# Design review: a nanobody against small ribosomal subunit protein uS19

Target, uS19: MPRSLKKGVFVDDHLLEKVLELNAKGEKRLIKTWSRRSTIVPEMVGHTIAVYNGKQHVPVYITENMVGHKLGEFAPTRTYRGHGKEAKATKKK

Starting nanobody, numbered sequentially rather than by an antibody scheme: QLQLVESGGGLVQAGGSMRLSCAASRNIATFRMGWHRQAPGKQRELVAKIILYYTDYADSVKGRFTISRDNTKNTVYLQMNSLKVEDTAVYYCAARPSPSAEDYWGQGTQVTVSS

All structures and binding effects described here are computed, not measured.

## K49F + Y54V + R96Q

Predicted affinity after K49F + Y54V + R96Q turns out far lower. In the starting binder, K49 in CDR2 and R96 in CDR3 form salt bridges with target D13 and E17, respectively. Binder Y54 lies against target L16 and V41 and hydrogen-bonds to E43. The variant cannot be placed reliably. Losing both positive charges is a plausible cause, but the mutations cannot be separated. The start remains the working design.

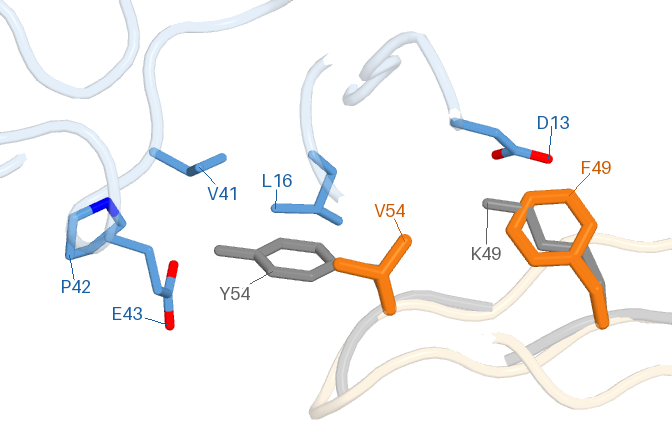
Y54V and K49F, laid onto the earlier pose near target D13, L16, V41 and E43, with old side chains gray, new ones orange and target residues blue. The close-ups each come from a single predicted structure, whose polar contacts are dashed; the text follows the consensus of the predictions, so the two can differ.

## R96N

With R96N applied, binding is expected to be greatly reduced. Asparagine is short and neutral, so it cannot reproduce the salt bridge to target E17, and no dependable binding mode emerges. Because this mutation stands alone, it suggests that the charge pair is an anchor. R96 stays.

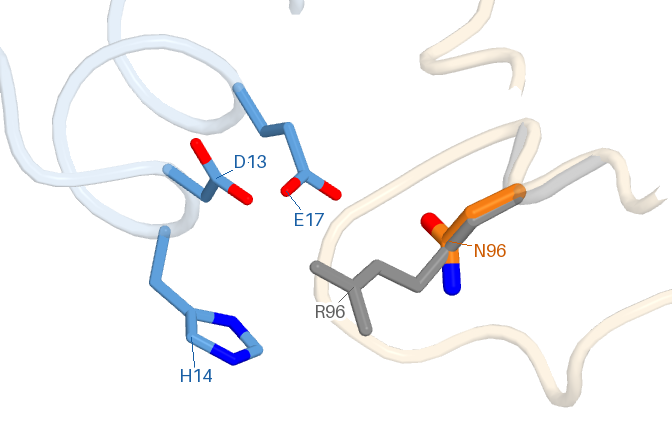
R96N, laid onto the earlier pose beside target D13, H14 and E17.

## I51K

I51K is predicted to bind far more loosely than the working design. Binder I51 in CDR2 rests against target D13 and L16, whereas the lysine variant has no clear placement. Despite the acid nearby, this site probably needs nonpolar packing, and burying a charge there would be costly. The mutation is dropped.

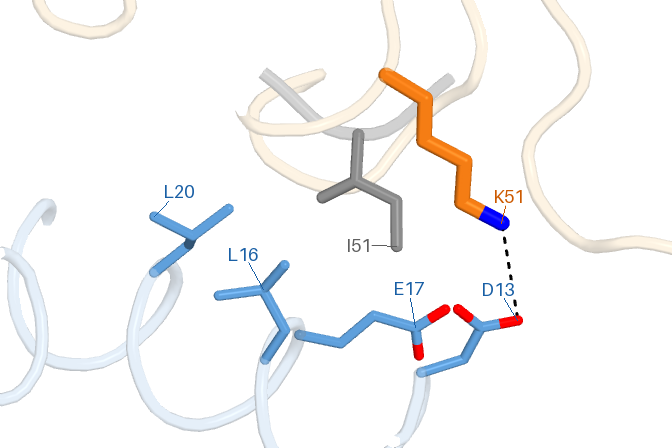
I51K with target D13, L16, E17 and L20.

## I51Y + R96D + P99N

For I51Y + R96D + P99N, computed affinity is sharply down. The mutations enlarge the side chain facing target L16, put a negative charge opposite target E17, and replace the CDR3 proline lying along target E17, K18 and E21. Crowding or repulsion could contribute, but the resulting complex is too uncertain to show either. None is kept.

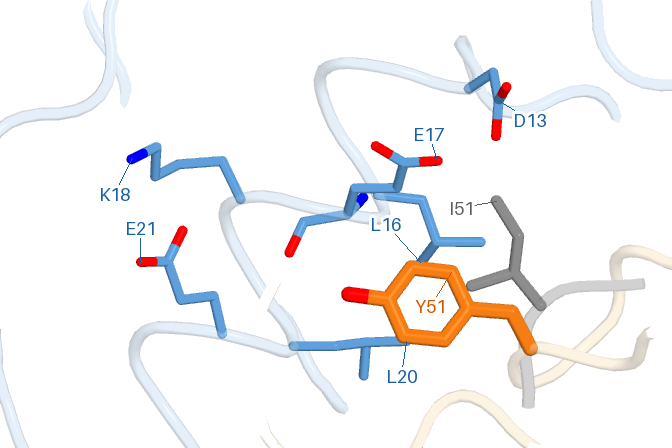
I51Y with target D13, L16, E17 and L20.

## Y53E + R96K + S98A

Modeling suggests that Y53E + R96K + S98A greatly loosens binding. Binder Y53 in CDR2 hydrogen-bonds to target E43, which a glutamate could repel. Lysine at 96 keeps the charge but lacks arginine's reach, while binder S98 only grazes target E17 and E21. The new contacts are unresolved and no mutation can be singled out, so all are set aside.

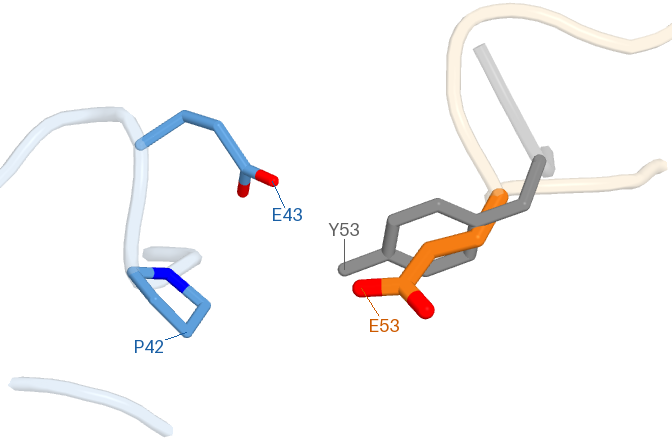
Y53E beside target P42 and E43.

## Y53F

With Y53F introduced, predicted affinity holds about steady. Removing the hydroxyl ends the hydrogen bond to target E43, and phenylalanine makes no lasting contact in its place. That bond therefore seems to add little, perhaps because water satisfies the same groups in the unbound state. The working design keeps Y53.

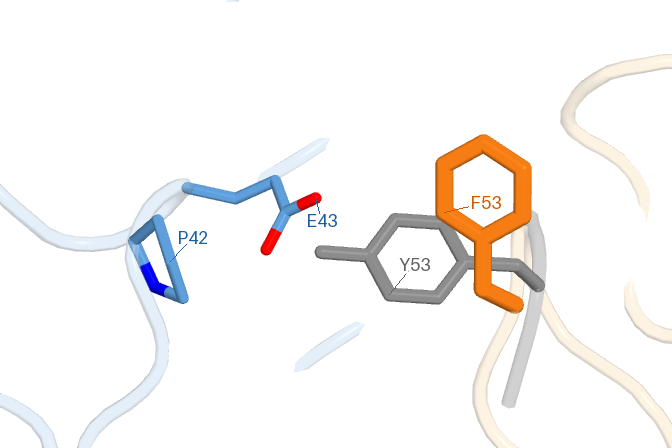
Y53F beside target P42 and E43.

## L52F + Y54L

Computed affinity after L52F + Y54L comes out far lower. In CDR2, binder L52 touches target L20 and E43, while Y54 reaches target L16, V41 and E43. Both replacements are hydrophobic, yet the variant finds no convincing fit, which suggests that shape matters too. Neither is carried forward.

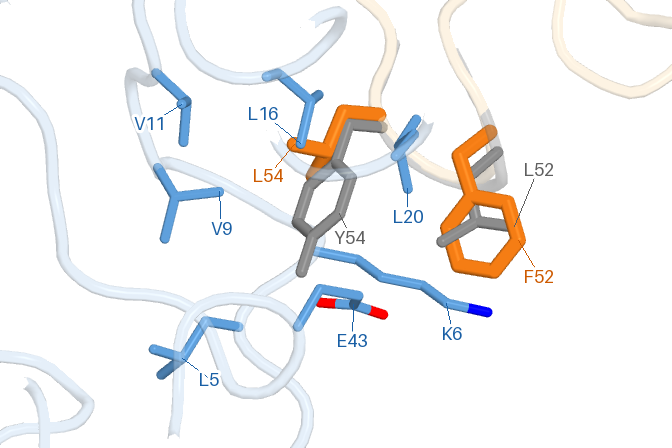
Y54L and L52F with target V9, V11, L16, L20 and E43.

## Y53W

With Y53W applied, binding is expected to be reduced. Tyrosine's contact with target E43 gives way to a poorly defined complex. Since phenylalanine is tolerated, the larger indole ring is a likelier cause than the missing hydroxyl. Y53 stays.

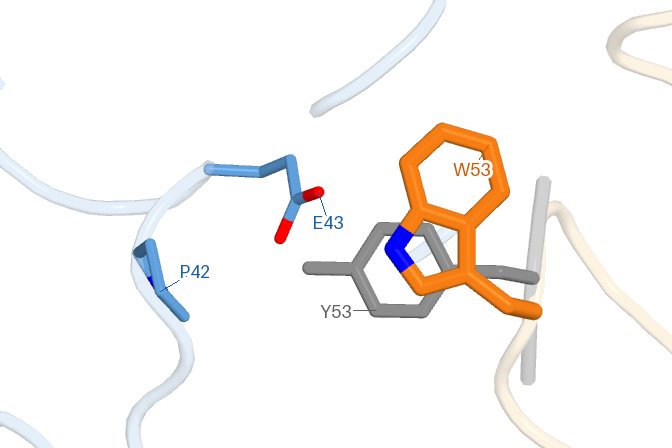
Y53W beside target P42 and E43.

## P99I

P99I is predicted to bind more loosely than the working design. Proline sits against the target helix at E17, K18 and E21, but isoleucine's contacts cannot be established. Both are nonpolar, so proline's compact ring or its restraint on the CDR3 backbone may be what counts. P99 stays.

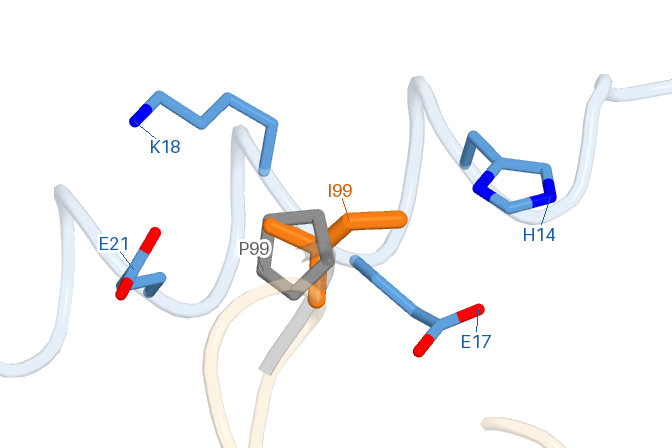
P99I with target H14, E17, K18 and E21.

## S100D

For S100D, computed affinity is up. Serine at this CDR3 position has no consistent partner, whereas aspartate hydrogen-bonds to target H14. A carboxylate is a good acceptor for a histidine NH, so the added bond plausibly explains the gain. S100D joins the working design.

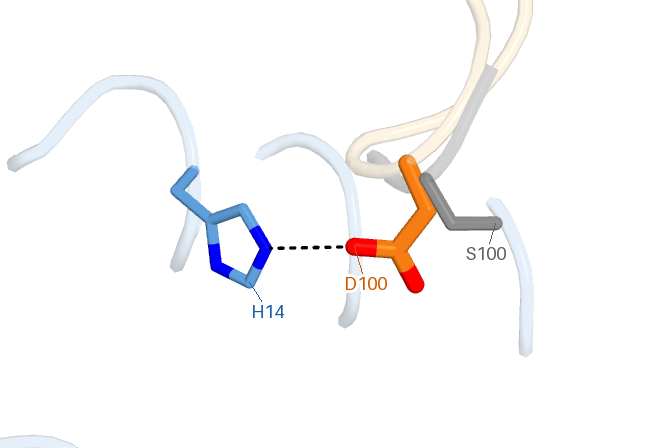
S100D beside target H14.

## K49Y + P99N

Modeling suggests that K49Y + P99N greatly loosens binding relative to the updated working design. Tyrosine cannot make lysine's salt bridge to target D13, and asparagine replaces a ring that now touches target H14, E17, K18 and E21. Either loss could explain why the variant has no reliable placement. Both mutations are dropped.

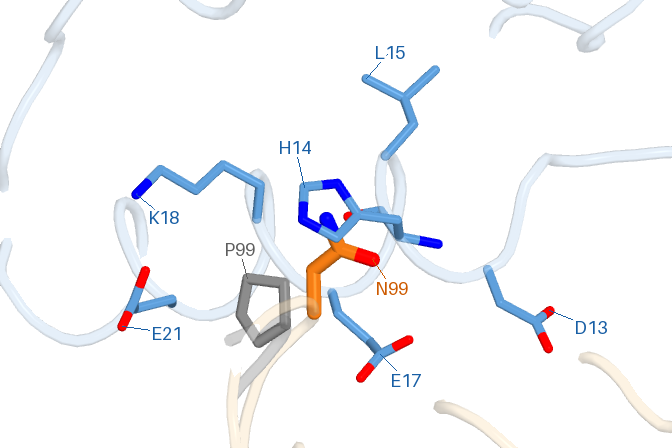
P99N, laid onto the earlier pose near target H14, E17, K18 and E21.

## R32K + S98G

With R32K + S98G introduced, predicted affinity rises. In CDR1, lysine preserves arginine's packing against target D13 and E17 and its salt bridge to D13. In CDR3, glycine only brushes target E17, where serine brushed E21 too. These contacts do not explain the gain, though glycine might let the loop settle more easily. The pair is carried forward together.

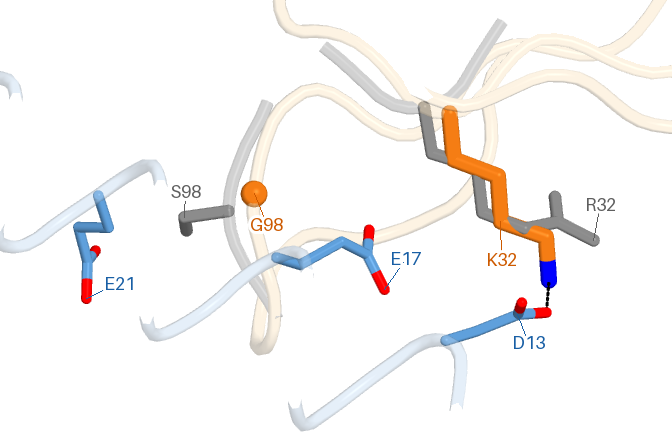
R32K and S98G with target D13, E17 and E21.

## G98N + P99H + D100H

Predicted affinity after G98N + P99H + D100H turns out lower. Binder N98 stays peripheral, and H99 still meets target H14, E17 and K18 while hydrogen-bonding to E21. Binder H100 loses aspartate's bond to target H14 and merely skims E21. The new hydrogen bond apparently fails to offset the other changes in the loop, and the working design stands.

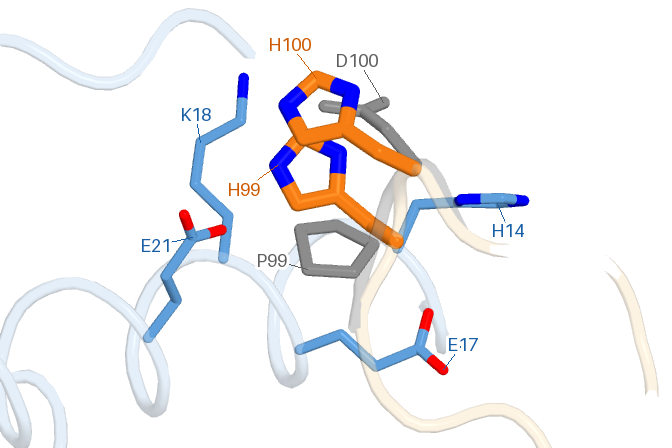
P99H and D100H with target H14, E17, K18 and E21.

## I51L + L52E + P99I

With I51L + L52E + P99I applied, binding is expected to be much weaker. Leucine at 51 is a conservative swap, but L52E puts an acid where leucine met target L20 and E43, and P99I was already unfavorable alone. Without a trustworthy complex, each mutation's share is unknown. The variant is set aside.

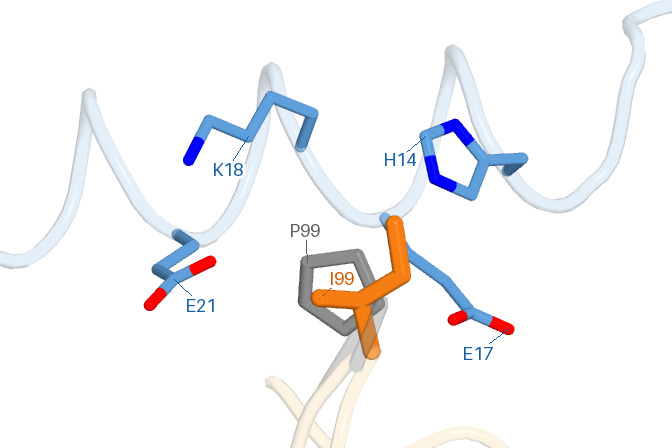
P99I with target H14, E17, K18 and E21.

## T30D + L52N + P99Q

T30D + L52N + P99Q is predicted to bind far more loosely than the working design. Binder T30 in CDR1 lightly touches target L20, which binder L52 also covers. The mutations bring more polar groups to that leucine and remove the proline from the helix face. Lost nonpolar packing is a reasonable inference, although the new geometry is unresolved. None is kept.

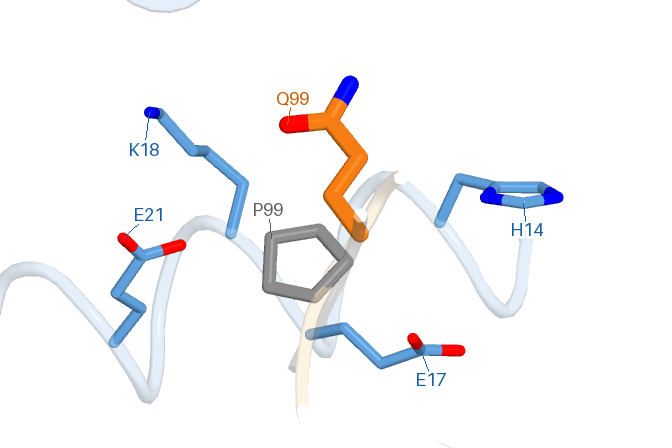
P99Q with target H14, E17, K18 and E21.

## L52T + P99L + D100A

For L52T + P99L + D100A, computed affinity is sharply down. Threonine offers less nonpolar surface to target L20, leucine lacks proline's rigidity, and alanine cannot keep the side-chain bond to target H14. These costs may add up, but no clear binding mode confirms them. The working design is unchanged.

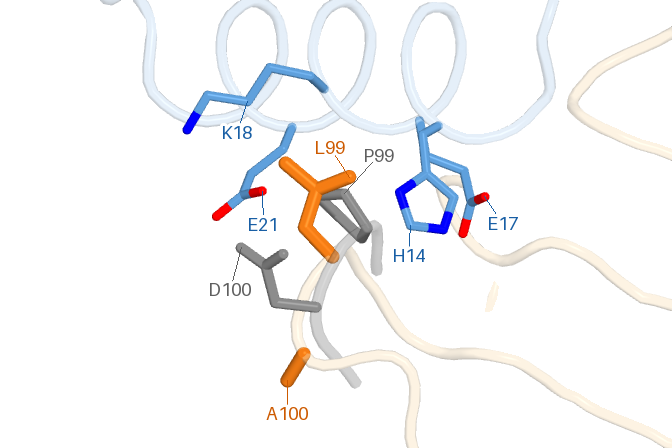
P99L and D100A with target H14, E17, K18 and E21.

## T30N + I51L + Y54I

The modeled complex suggests that T30N + I51L + Y54I tightens binding. Binder N30 sits more firmly against target L20, and L51 adds target E17 and L20 to the existing D13 and L16 contacts. Binder I54 gives up tyrosine's contacts with target L16, V41 and E43, including the hydrogen bond, and meets V9 and V11 instead. Nearby, binder L52 gains contact with target L16, and binder Y53 with target E43.

Better nonpolar packing across CDR2 probably outweighs the lost bond, though no single mutation can take the credit. All three enter the working design.

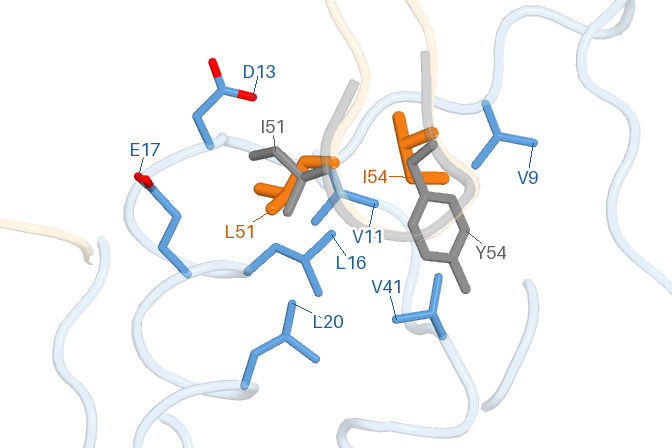
Y54I and I51L with target V9, V11, D13, L16, E17, L20 and V41.

## Y53M + T55I + R96F

With Y53M + T55I + R96F introduced, predicted affinity falls steeply. Binder Y53 had touched target V41 and bonded to E43, while T55 in CDR2 had no regular partner. Phenylalanine at 96 cannot form the salt bridge to target E17. The variant's placement is uncertain, but the R96N result makes that loss a likely contributor. None is kept.

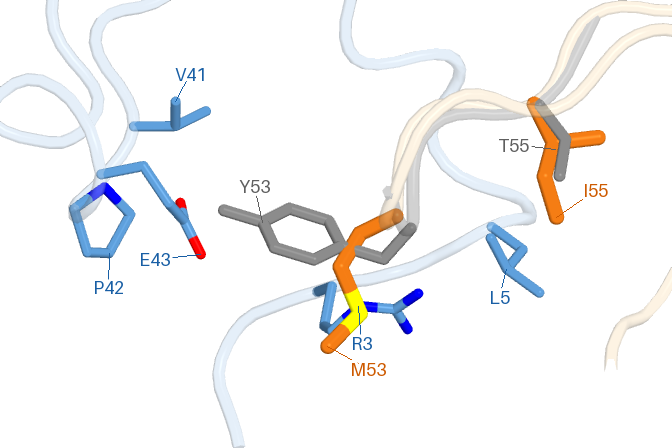
Y53M and T55I, laid onto the earlier pose near target R3, L5, V41, P42 and E43.

## T30N + R32K + I51L + Y54I + S98G + S100D

The best design overall carries these mutations and is predicted to bind far better than the start, with moderate confidence in its modeled interface.

Final sequence: QLQLVESGGGLVQAGGSMRLSCAASRNIANFKMGWHRQAPGKQRELVAKILLYITDYADSVKGRFTISRDNTKNTVYLQMNSLKVEDTAVYYCAARPGPDAEDYWGQGTQVTVSS

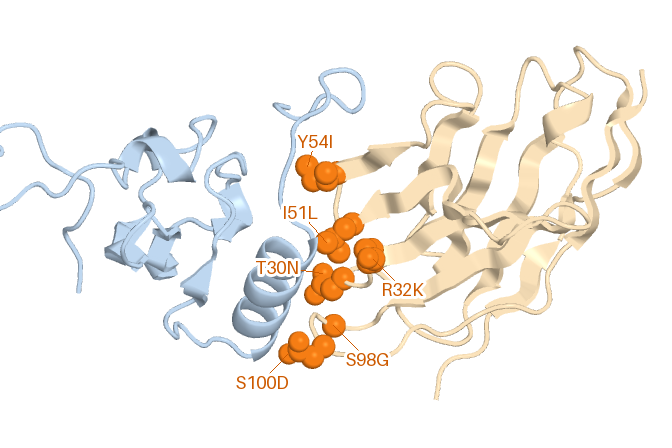
The whole final complex, with the target pale blue, the binder pale orange and side chains that differ from the start as orange spheres.

The predictions favor positive charges facing the target's acidic helix: binder K32 and K49 against D13, and R96 against E17. The evidence is firmest at 96, where every variant replacing arginine fares far worse. Further along CDR3, they favor proline at 99 against the helix and aspartate at 100 as an acceptor for target H14. Glycine at 98 is supported only together with K32.

In CDR2, they favor aliphatic side chains: leucines at 51 and 52 over target L16 and L20, and isoleucine at 54 over V9 and V11, with CDR1's N30 also bordering L20. Binder position 53 accepts tyrosine or phenylalanine, at least in the starting design.

They argue against lysine at 51, tryptophan at 53 and replacing R96 or P99. On weaker evidence, drawn from combined mutations, they also disfavor polar residues at 52, removing the charge at 49, and placing acids opposite target E17 or E43.